The target is an isochorismatase family protein: MRIYAEDTAALFIDFQEKLVPVINQNAEIVKKAVMLAQGLTEIGVPFAVSQQYTKGLGETVPEFSGAIESLQYMEKHTFSCFECEEIANWVKAQQKKTILICGVEAHICVLQTVLDLLDDGYRVFVVADCVGSRNPYDKEIGLERMKAEGAILTTCEAALFELTGGAKSPHFKVISKLVK

The starting antibody Fv, numbered sequentially along each chain, with H: and L: marking heavy and light residues and target residues left unprefixed: VH: EVKLHQSGAELVNPGASVKISCKAPGYTNTVYFIEWVKQRPGHGLEWIGEINPYRGRTNYNEKFKDKATFTADTSSNTAYMQLSSLTSDDSAVYYCAKGGVKYWGQGTTVTVSS VL: DIELTQSPSSMYASLGERVTITCKASQDINSFINWFQQKPGKSPKTLIYHASRLADGVPSRFSGSGSGQDYSLIISSLEFEDMGIYYCLQFYVSPSTFGGGTKLELK

In silico complex, binder last:
Amino acid sequence: MRIYAEDTAALFIDFQEKLVPVINQNAEIVKKAVMLAQGLTEIGVPFAVSQQYTKGLGETVPEFSGAIESLQYMEKHTFSCFECEEIANWVKAQQKKTILICGVEAHICVLQTVLDLLDDGYRVFVVADCVGSRNPYDKEIGLERMKAEGAILTTCEAALFELTGGAKSPHFKVISKLVK
Amino acid sequence: EVKLHQSGAELVNPGASVKISCKAPGYTNTVYFIEWVKQRPGHGLEWIGEINPYRGRTNYNEKFKDKATFTADTSSNTAYMQLSSLTSDDSAVYYCAKGGVKYWGQGTTVTVSS
Amino acid sequence: DIELTQSPSSMYASLGERVTITCKASQDINSFINWFQQKPGKSPKTLIYHASRLADGVPSRFSGSGSGQDYSLIISSLEFEDMGIYYCLQFYVSPSTFGGGTKLELK
Repeated sequence: MRIYAEDTAALFIDFQEKLVPVINQNAEIVKKAVMLAQGLTEIGVPFAVSQQYTKGLGETVPEFSGAIESLQYMEKHTFSCFECEEIANWVKAQQKKTILICGVEAHICVLQTVLDLLDDGYRVFVVADCVGSRNPYDKEIGLERMKAEGAILTTCEAALFELTGGAKSPHFKVISKLVK
Repeated sequence: EVKLHQSGAELVNPGASVKISCKAPGYTNTVYFIEWVKQRPGHGLEWIGEINPYRGRTNYNEKFKDKATFTADTSSNTAYMQLSSLTSDDSAVYYCAKGGVKYWGQGTTVTVSS
Repeated sequence: DIELTQSPSSMYASLGERVTITCKASQDINSFINWFQQKPGKSPKTLIYHASRLADGVPSRFSGSGSGQDYSLIISSLEFEDMGIYYCLQFYVSPSTFGGGTKLELK
């Protein structure tokens, strides 16, 4: 079952100053997340950024926030984004069937958000090279749990080309350059 | 405008119940949260609550918790609101809506005879 | 519940005039606000969603602005067809709530 740009929204979970530095492979994960966000902007897929308790964990890392012109930020104090009324209402307002998920930590906020979205009937795609945990085993088990519950794993490049649709798309040249 | 179709006007007795339907053409996915809104003549608009038809999960405005009951039938792509123990205060136009109250149905007038 | 205070409650304006209607929330609603127009006997019609986004088929003379607690609907040049009642709604948290409305009449 393919994903289509007109039917997709995305959440970027907790890429924050006090969380990212302890994440395994954090530089690669942030680089891929920036690439994903830039690609979604080019294609026109709506997305938003969650932030956990910014007073204690800081704001979204400058590498991400500085790379994207305009971002919708929403603060939560819950692990699941969907238990935060603001974020849940944002997702509902997009009126999309498919939600792309990335962020940190894969086995906590990402996992619980994915499970809640699946319980409400969304198709959930987890961008595996854009998620991370401090312990790589927690990421591995988190992804297996999400898959077992019905989420679909993808990668940044795979998702961007699937949303682009083909070489005749007006976005193809920009997306192709972006992922190189 | 034409995307949400509601059932027709109702004239009902005090103390009775009424059930209003809301159908979305092409409503094949159960992710739609259907919201309900009340408008009384000369009064403003009031959000009654919402339902996710997928698992029937509901969220009610506390003011309407004992007045309104939401259900959904996924086989017919239809959401329902039942209003119980009707009084003259329940005479109003009732709308269904979706997308954070972005898209509106045409409205259903309920008149409670006194 | 989040209260939305609309101002003015009613107004008269002339054709071609710039009209501004305001909506003040009792707390920060992070631009989770919609604006509707309702003509007599009709269902509401969304003009602006998510504070500033123009709904499909709505004339470009309508715009929305604001942030935090303070939001505005602007009609750059009033036309005869713009008469009616205007409402704001917040969808930041449940229950969603509406402003009291602004009745716009031609002078």

Every structure and outcome here is a computed prediction, unconfirmed by experiment.

What is your call on H:lysine 98 to tryptophan, H:glycine 99 to tyrosine and L:tyrosine 92 to tryptophan: keep, cut or indifferent? Both heavy residues graze Gln95, and H:Gly99 also brushes Lys92 and Ala93. L:Tyr92 rests against Glu86, its backbone hydrogen bonding to Asn89.

Prediction: Cut; binding worsens sharply, and no reliable complex emerges. Three larger side chains may crowd the two CDR3 loops. The starting design remains the current lead.

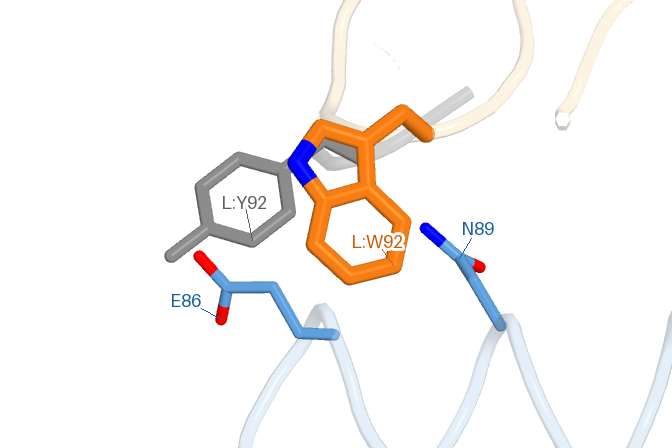
L:tyrosine 92 to tryptophan near Glu86 and Asn89, with the old side chain gray, the new one orange and target residues blue. Here and below, any dashes link polar atoms that lie close in one sampled model; the description keeps to bonds found in a majority of the models.

True or false: H:glutamate 50 to methionine, H:arginine 55 to tyrosine and L:phenylalanine 32 to histidine would cost binding? In CDR-H2, H:Glu50 forms a salt bridge with Lys92, and H:Arg55 hydrogen bonds to the Asp119 backbone. In CDR-L1, L:Phe32 lies against Glu86, Asn89 and Trp90.

Prediction: True, much binding is lost, and the antibody's placement becomes uncertain. Methionine cannot form the salt bridge, though any of the three replacements could be responsible.

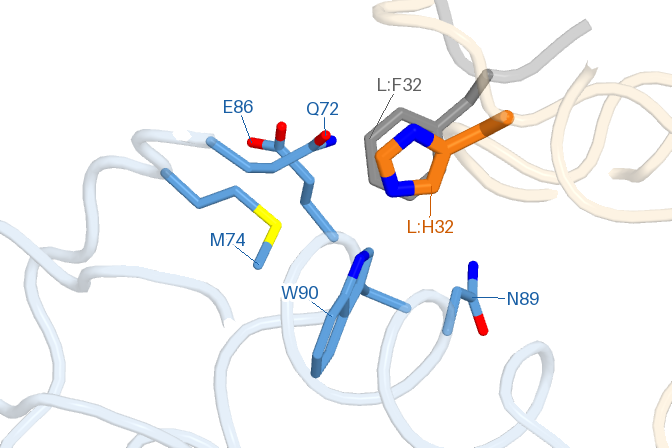
L:phenylalanine 32 to histidine beside Glu86, Asn89 and Trp90.

Briefly, what does H:asparagine 29 to phenylalanine do to binding? This CDR-H1 asparagine leans on Lys97.

Prediction: It impairs binding severely, leaving no trustworthy pose. A large nonpolar ring may be hard for this loop to accommodate.

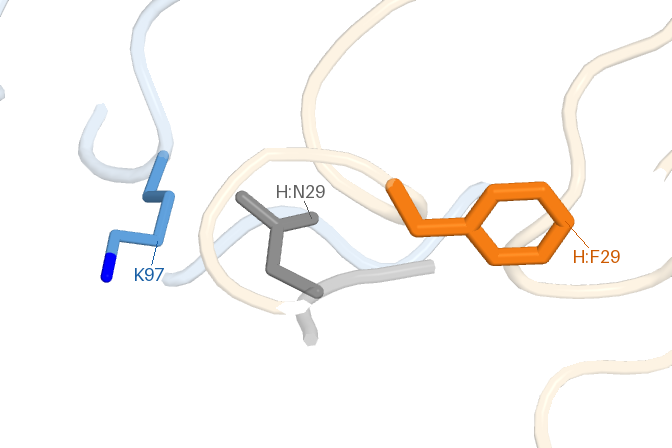
H:asparagine 29 to phenylalanine near Lys97, overlaid on the earlier pose.

Keep, cut or indifferent: H:phenylalanine 33 to tyrosine, H:arginine 57 to lysine and H:lysine 102 to glutamine? H:Phe33 in CDR-H1 touches Lys92, H:Arg57 in CDR-H2 pairs with Asp120, and H:Lys102 in CDR-H3 has no lasting contact.

Prediction: Keep; binding improves, and this becomes the current lead. H:Tyr33 still meets Lys92 and adds packing and a hydrogen bond with Asp120, plausibly through its hydroxyl. H:Lys57 preserves the salt bridge, while H:Gln102 hydrogen bonds to the Ala93 backbone. The added polar contacts probably help, but the trial cannot divide the credit.

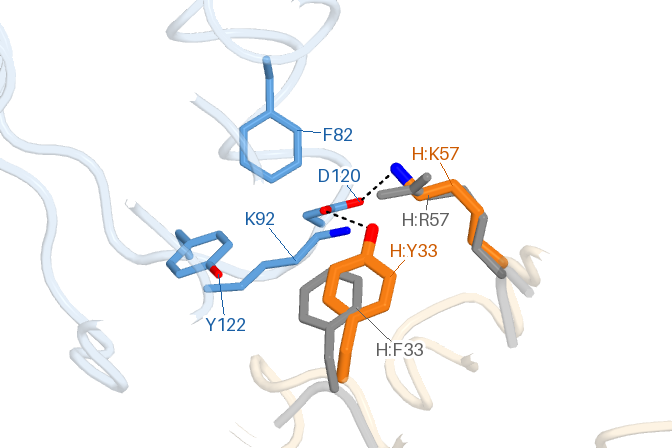
H:phenylalanine 33 to tyrosine and H:arginine 57 to lysine, with Lys92 and Asp120.

True or false: H:glutamate 50 to tryptophan, H:tyrosine 54 to lysine and H:lysine 98 to glycine would weaken binding? H:Glu50 pairs with Lys92, H:Tyr54 in CDR-H2 covers Asp119 through Gly121, and H:Lys98 now touches and hydrogen bonds to Gln95.

Prediction: True, binding falls steeply, with no dependable complex. Giving up a salt bridge and a hydrogen bonding side chain together is a plausible cause.

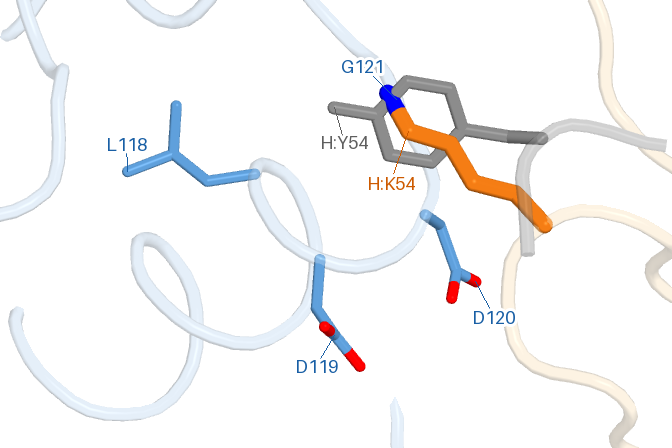
H:tyrosine 54 to lysine beside Leu118 through Gly121.

How does H:threonine 30 to proline affect binding? This CDR-H1 threonine makes no consistent target contact.

Prediction: Negligibly. Proline also finds no partner, and although the packing of H:Tyr33 on Asp120 and H:Lys98 on Gln95 drops away, the loop seems to tolerate it. The current lead keeps threonine.

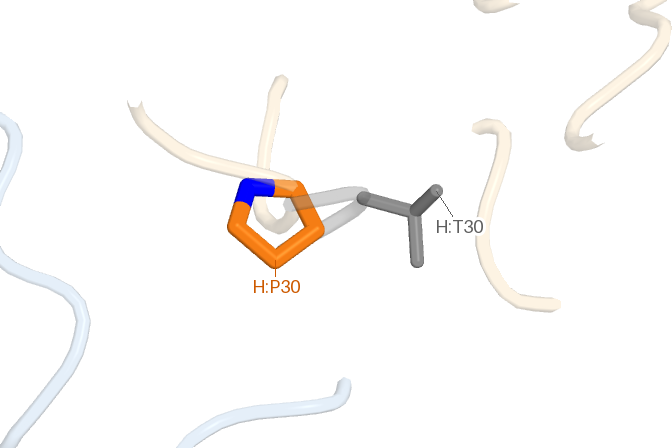
H:threonine 30 to proline, with no target residue close enough to show.

Your call on H:tyrosine 33 to asparagine, H:tyrosine 54 to histidine and H:lysine 98 to proline? H:Tyr33 engages Lys92 and Asp120, H:Tyr54 spans Asp119 through Gly121, and H:Lys98 holds Gln95.

Prediction: Cut; binding worsens greatly. H:Asn33 keeps only Lys92, H:His54 loses Asp119, and H:Pro98 touches Gln95 without a hydrogen bond. These losses apparently outweigh gains elsewhere, including a salt bridge from H:Arg55 to Asp120.

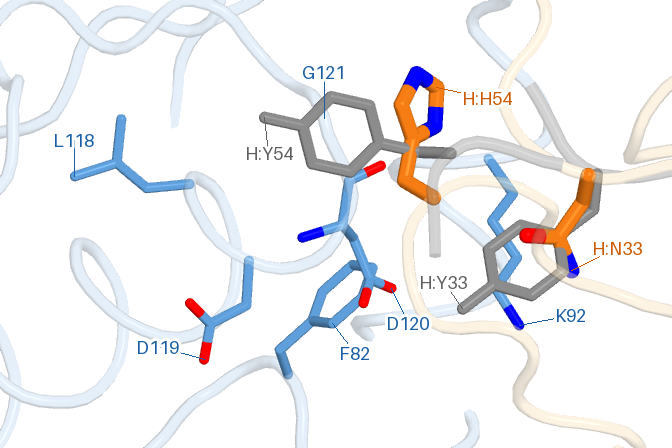
H:tyrosine 54 to histidine and H:tyrosine 33 to asparagine, with Lys92, Asp119 and Asp120.

True or false: H:asparagine 29 to phenylalanine would cost binding in the current lead, where the asparagine no longer steadily touches the target?

Prediction: True, binding declines. Phenylalanine makes no stable contact either, so the contacts do not explain the loss.

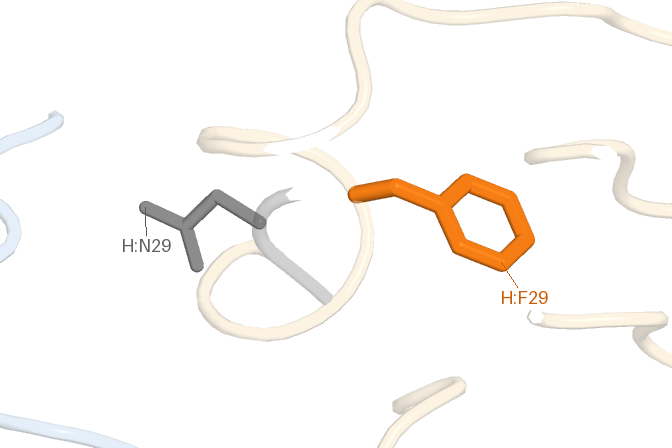
H:asparagine 29 to phenylalanine, with the earlier binder overlaid on the new pose.

Briefly, what follows from H:glutamate 50 to aspartate, H:arginine 55 to leucine and L:tyrosine 92 to phenylalanine? H:Glu50 pairs with Lys92, H:Arg55 touches Asp119 and bonds to its backbone, and L:Tyr92 meets Glu86 and Asn89.

Prediction: Binding is badly impaired, and no credible pose remains. The shorter aspartate may struggle to reach Lys92, and leucine lacks arginine's hydrogen bond donors, but neither effect is isolated.

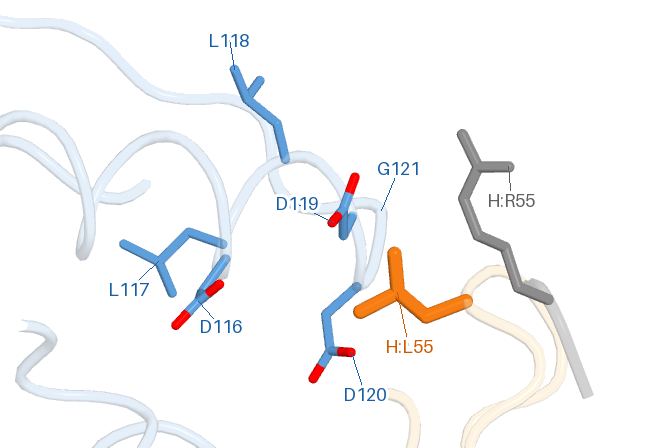
H:arginine 55 to leucine near Asp119 and Asp120, overlaid on the earlier pose.

Would you keep, cut or shrug at H:asparagine 29 to leucine, H:tyrosine 54 to phenylalanine and L:phenylalanine 91 to leucine? H:Asn29 has no steady partner, and H:Tyr54 covers Asp119 through Gly121. L:Phe91 in CDR-L3 touches Ala93 and bonds through its backbone to Asn89.

Prediction: Cut; binding is far weaker. H:Leu29 grazes Lys97, H:Phe54 retains the ring's contacts, and L:Leu91 keeps its backbone bond but loses Ala93. Contacts come and go elsewhere, including loss of the L:Asn30 bond to Tyr73, so the cause is unclear.

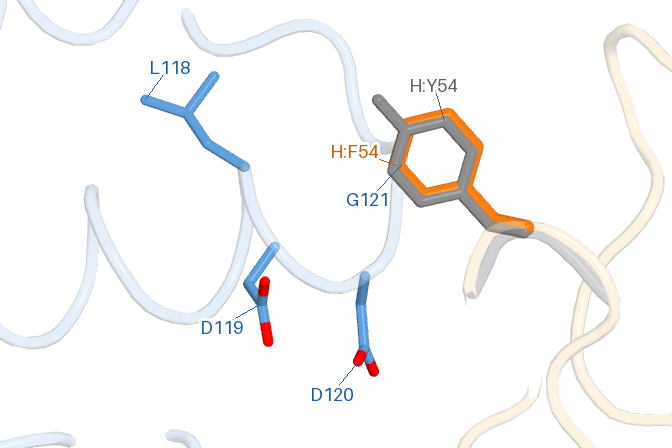
H:tyrosine 54 to phenylalanine beside Leu118 through Gly121.

True or false: L:tyrosine 92 to lysine would sacrifice binding? This CDR-L3 tyrosine lies against Glu86, with its backbone bonded to Asn89.

Prediction: False; the design gains binding and becomes the current lead. L:Lys92 keeps both contacts, and L:Phe32 additionally reaches Met74. A positive charge probably suits the acidic surface around Glu85 and Glu86, although no salt bridge appears.

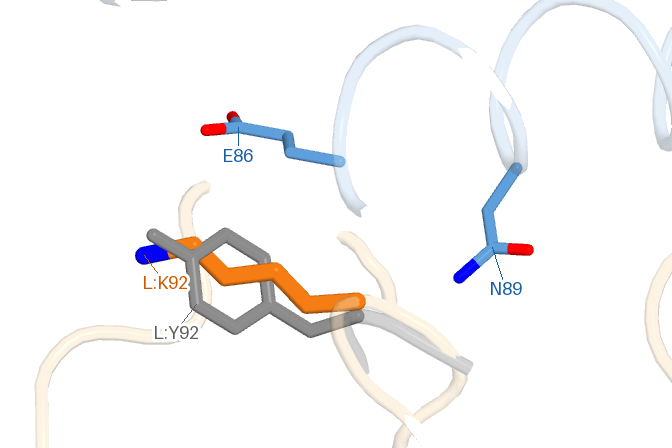
L:tyrosine 92 to lysine, with Glu86 and Asn89.

Quickly, does L:tyrosine 49 to phenylalanine change binding? This framework tyrosine has no persistent target contact.

Prediction: No appreciable effect. L:Phe49 settles against Ala93, a contact apparently too modest to matter, and the replacement is not carried forward.

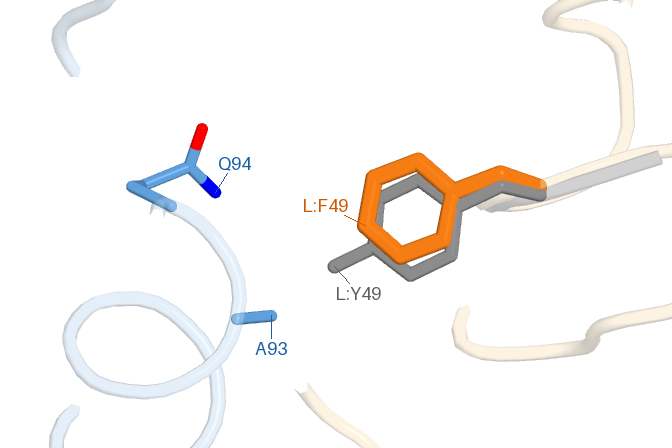
L:tyrosine 49 to phenylalanine near Ala93 and Gln94.

What is your verdict on L:phenylalanine 32 to glycine, L:tyrosine 49 to glycine and L:lysine 92 to histidine? L:Phe32 contacts Met74, Glu86, Asn89 and Trp90, L:Tyr49 has no steady partner, and L:Lys92 meets Glu86 and Asn89.

Prediction: Cut; binding drops heavily. L:His92 preserves that position's contacts, but neither glycine holds the target, and L:Val93 loses Glu85. Removing the well-packed L:Phe32 ring is a likely contributor, though it is not tested alone.

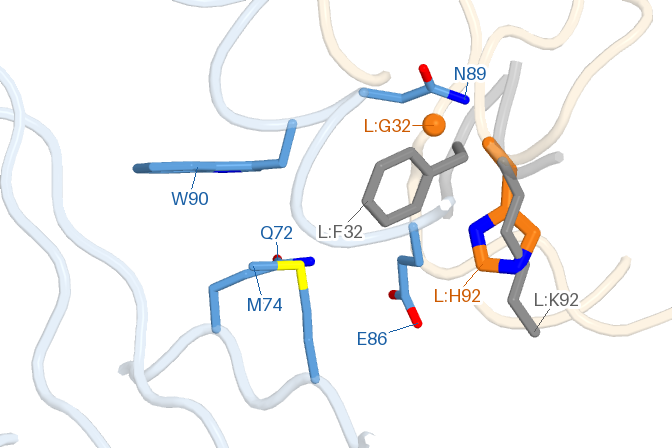
L:lysine 92 to histidine and L:phenylalanine 32 to glycine, with Met74, Glu86, Asn89 and Trp90.

True or false: H:tyrosine 54 to lysine, by itself, would cost binding? The ring still lies across Asp119, Asp120 and Gly121.

Prediction: False; binding is roughly retained, and the current lead stands. H:Lys54 only brushes Gly121, while H:Arg55 gains contact with Asp120. Positive charge near two aspartates may offset the lost packing. This suggests that the earlier triple containing this replacement suffered from its other changes or their combination.

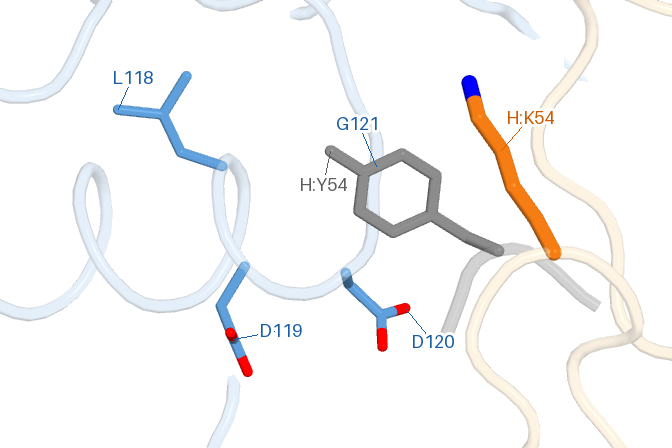
H:tyrosine 54 to lysine near Asp119, Asp120 and Gly121.

In short, how does binding respond to L:asparagine 30 to isoleucine, L:phenylalanine 32 to glycine and L:histidine 50 to arginine? L:Asn30 in CDR-L1 hydrogen bonds to Glu86 and the Tyr73 backbone, L:Phe32 sits among Met74, Glu86, Asn89 and Trp90, and L:His50 in CDR-L2 skims Gln72 and Trp90.

Prediction: It is greatly impaired, with no convincing pose. Isoleucine's side chain cannot hydrogen bond and glycine has no ring, so CDR-L1 may lose both kinds of grip.

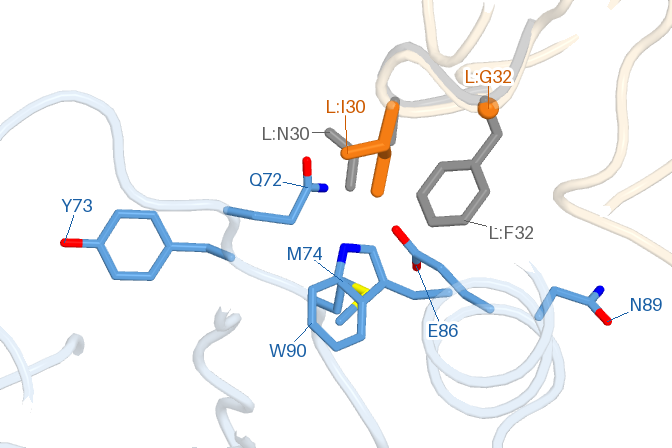
L:phenylalanine 32 to glycine and L:asparagine 30 to isoleucine near Tyr73, Glu86 and Trp90, overlaid on the earlier pose.

The best design overall, predicted to bind better than the start, carries H:Tyr33, H:Lys57, H:Gln102 and L:Lys92: VH: EVKLHQSGAELVNPGASVKISCKAPGYTNTVYYIEWVKQRPGHGLEWIGEINPYRGKTNYNEKFKDKATFTADTSSNTAYMQLSSLTSDDSAVYYCAKGGVQYWGQGTTVTVSS VL: DIELTQSPSSMYASLGERVTITCKASQDINSFINWFQQKPGKSPKTLIYHASRLADGVPSRFSGSGSGQDYSLIISSLEFEDMGIYYCLQFKVSPSTFGGGTKLELK

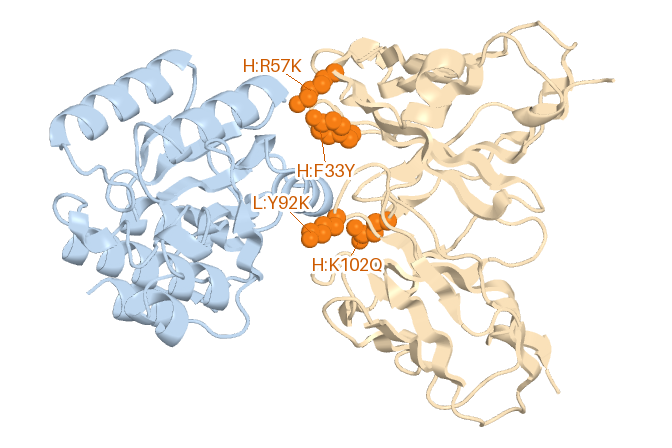
The final complex, with the target pale blue, the binder pale orange and the changed side chains as orange spheres.

So what does this target want? Around Asp119 and Asp120, the predictions favor positive charges and hydrogen bond donors: H:Arg55, H:Lys57, H:Asn52 and H:Tyr33. They favor an acidic H:Glu50 opposite Lys92 and a long donor, H:Lys98, at Gln95. Along the helix from Glu85 to Ala93, they favor an aromatic L:Phe32, a polar L:Asn30, backbone bonds to Asn89, and L:Lys92, the only replacement to improve predicted binding on its own. H:54 accepts either tyrosine or lysine.

The predictions argue against phenylalanine at H:29. They also discourage replacing H:Glu50, H:Lys98 or L:Phe32, though those warnings rest on trials that change several residues at once.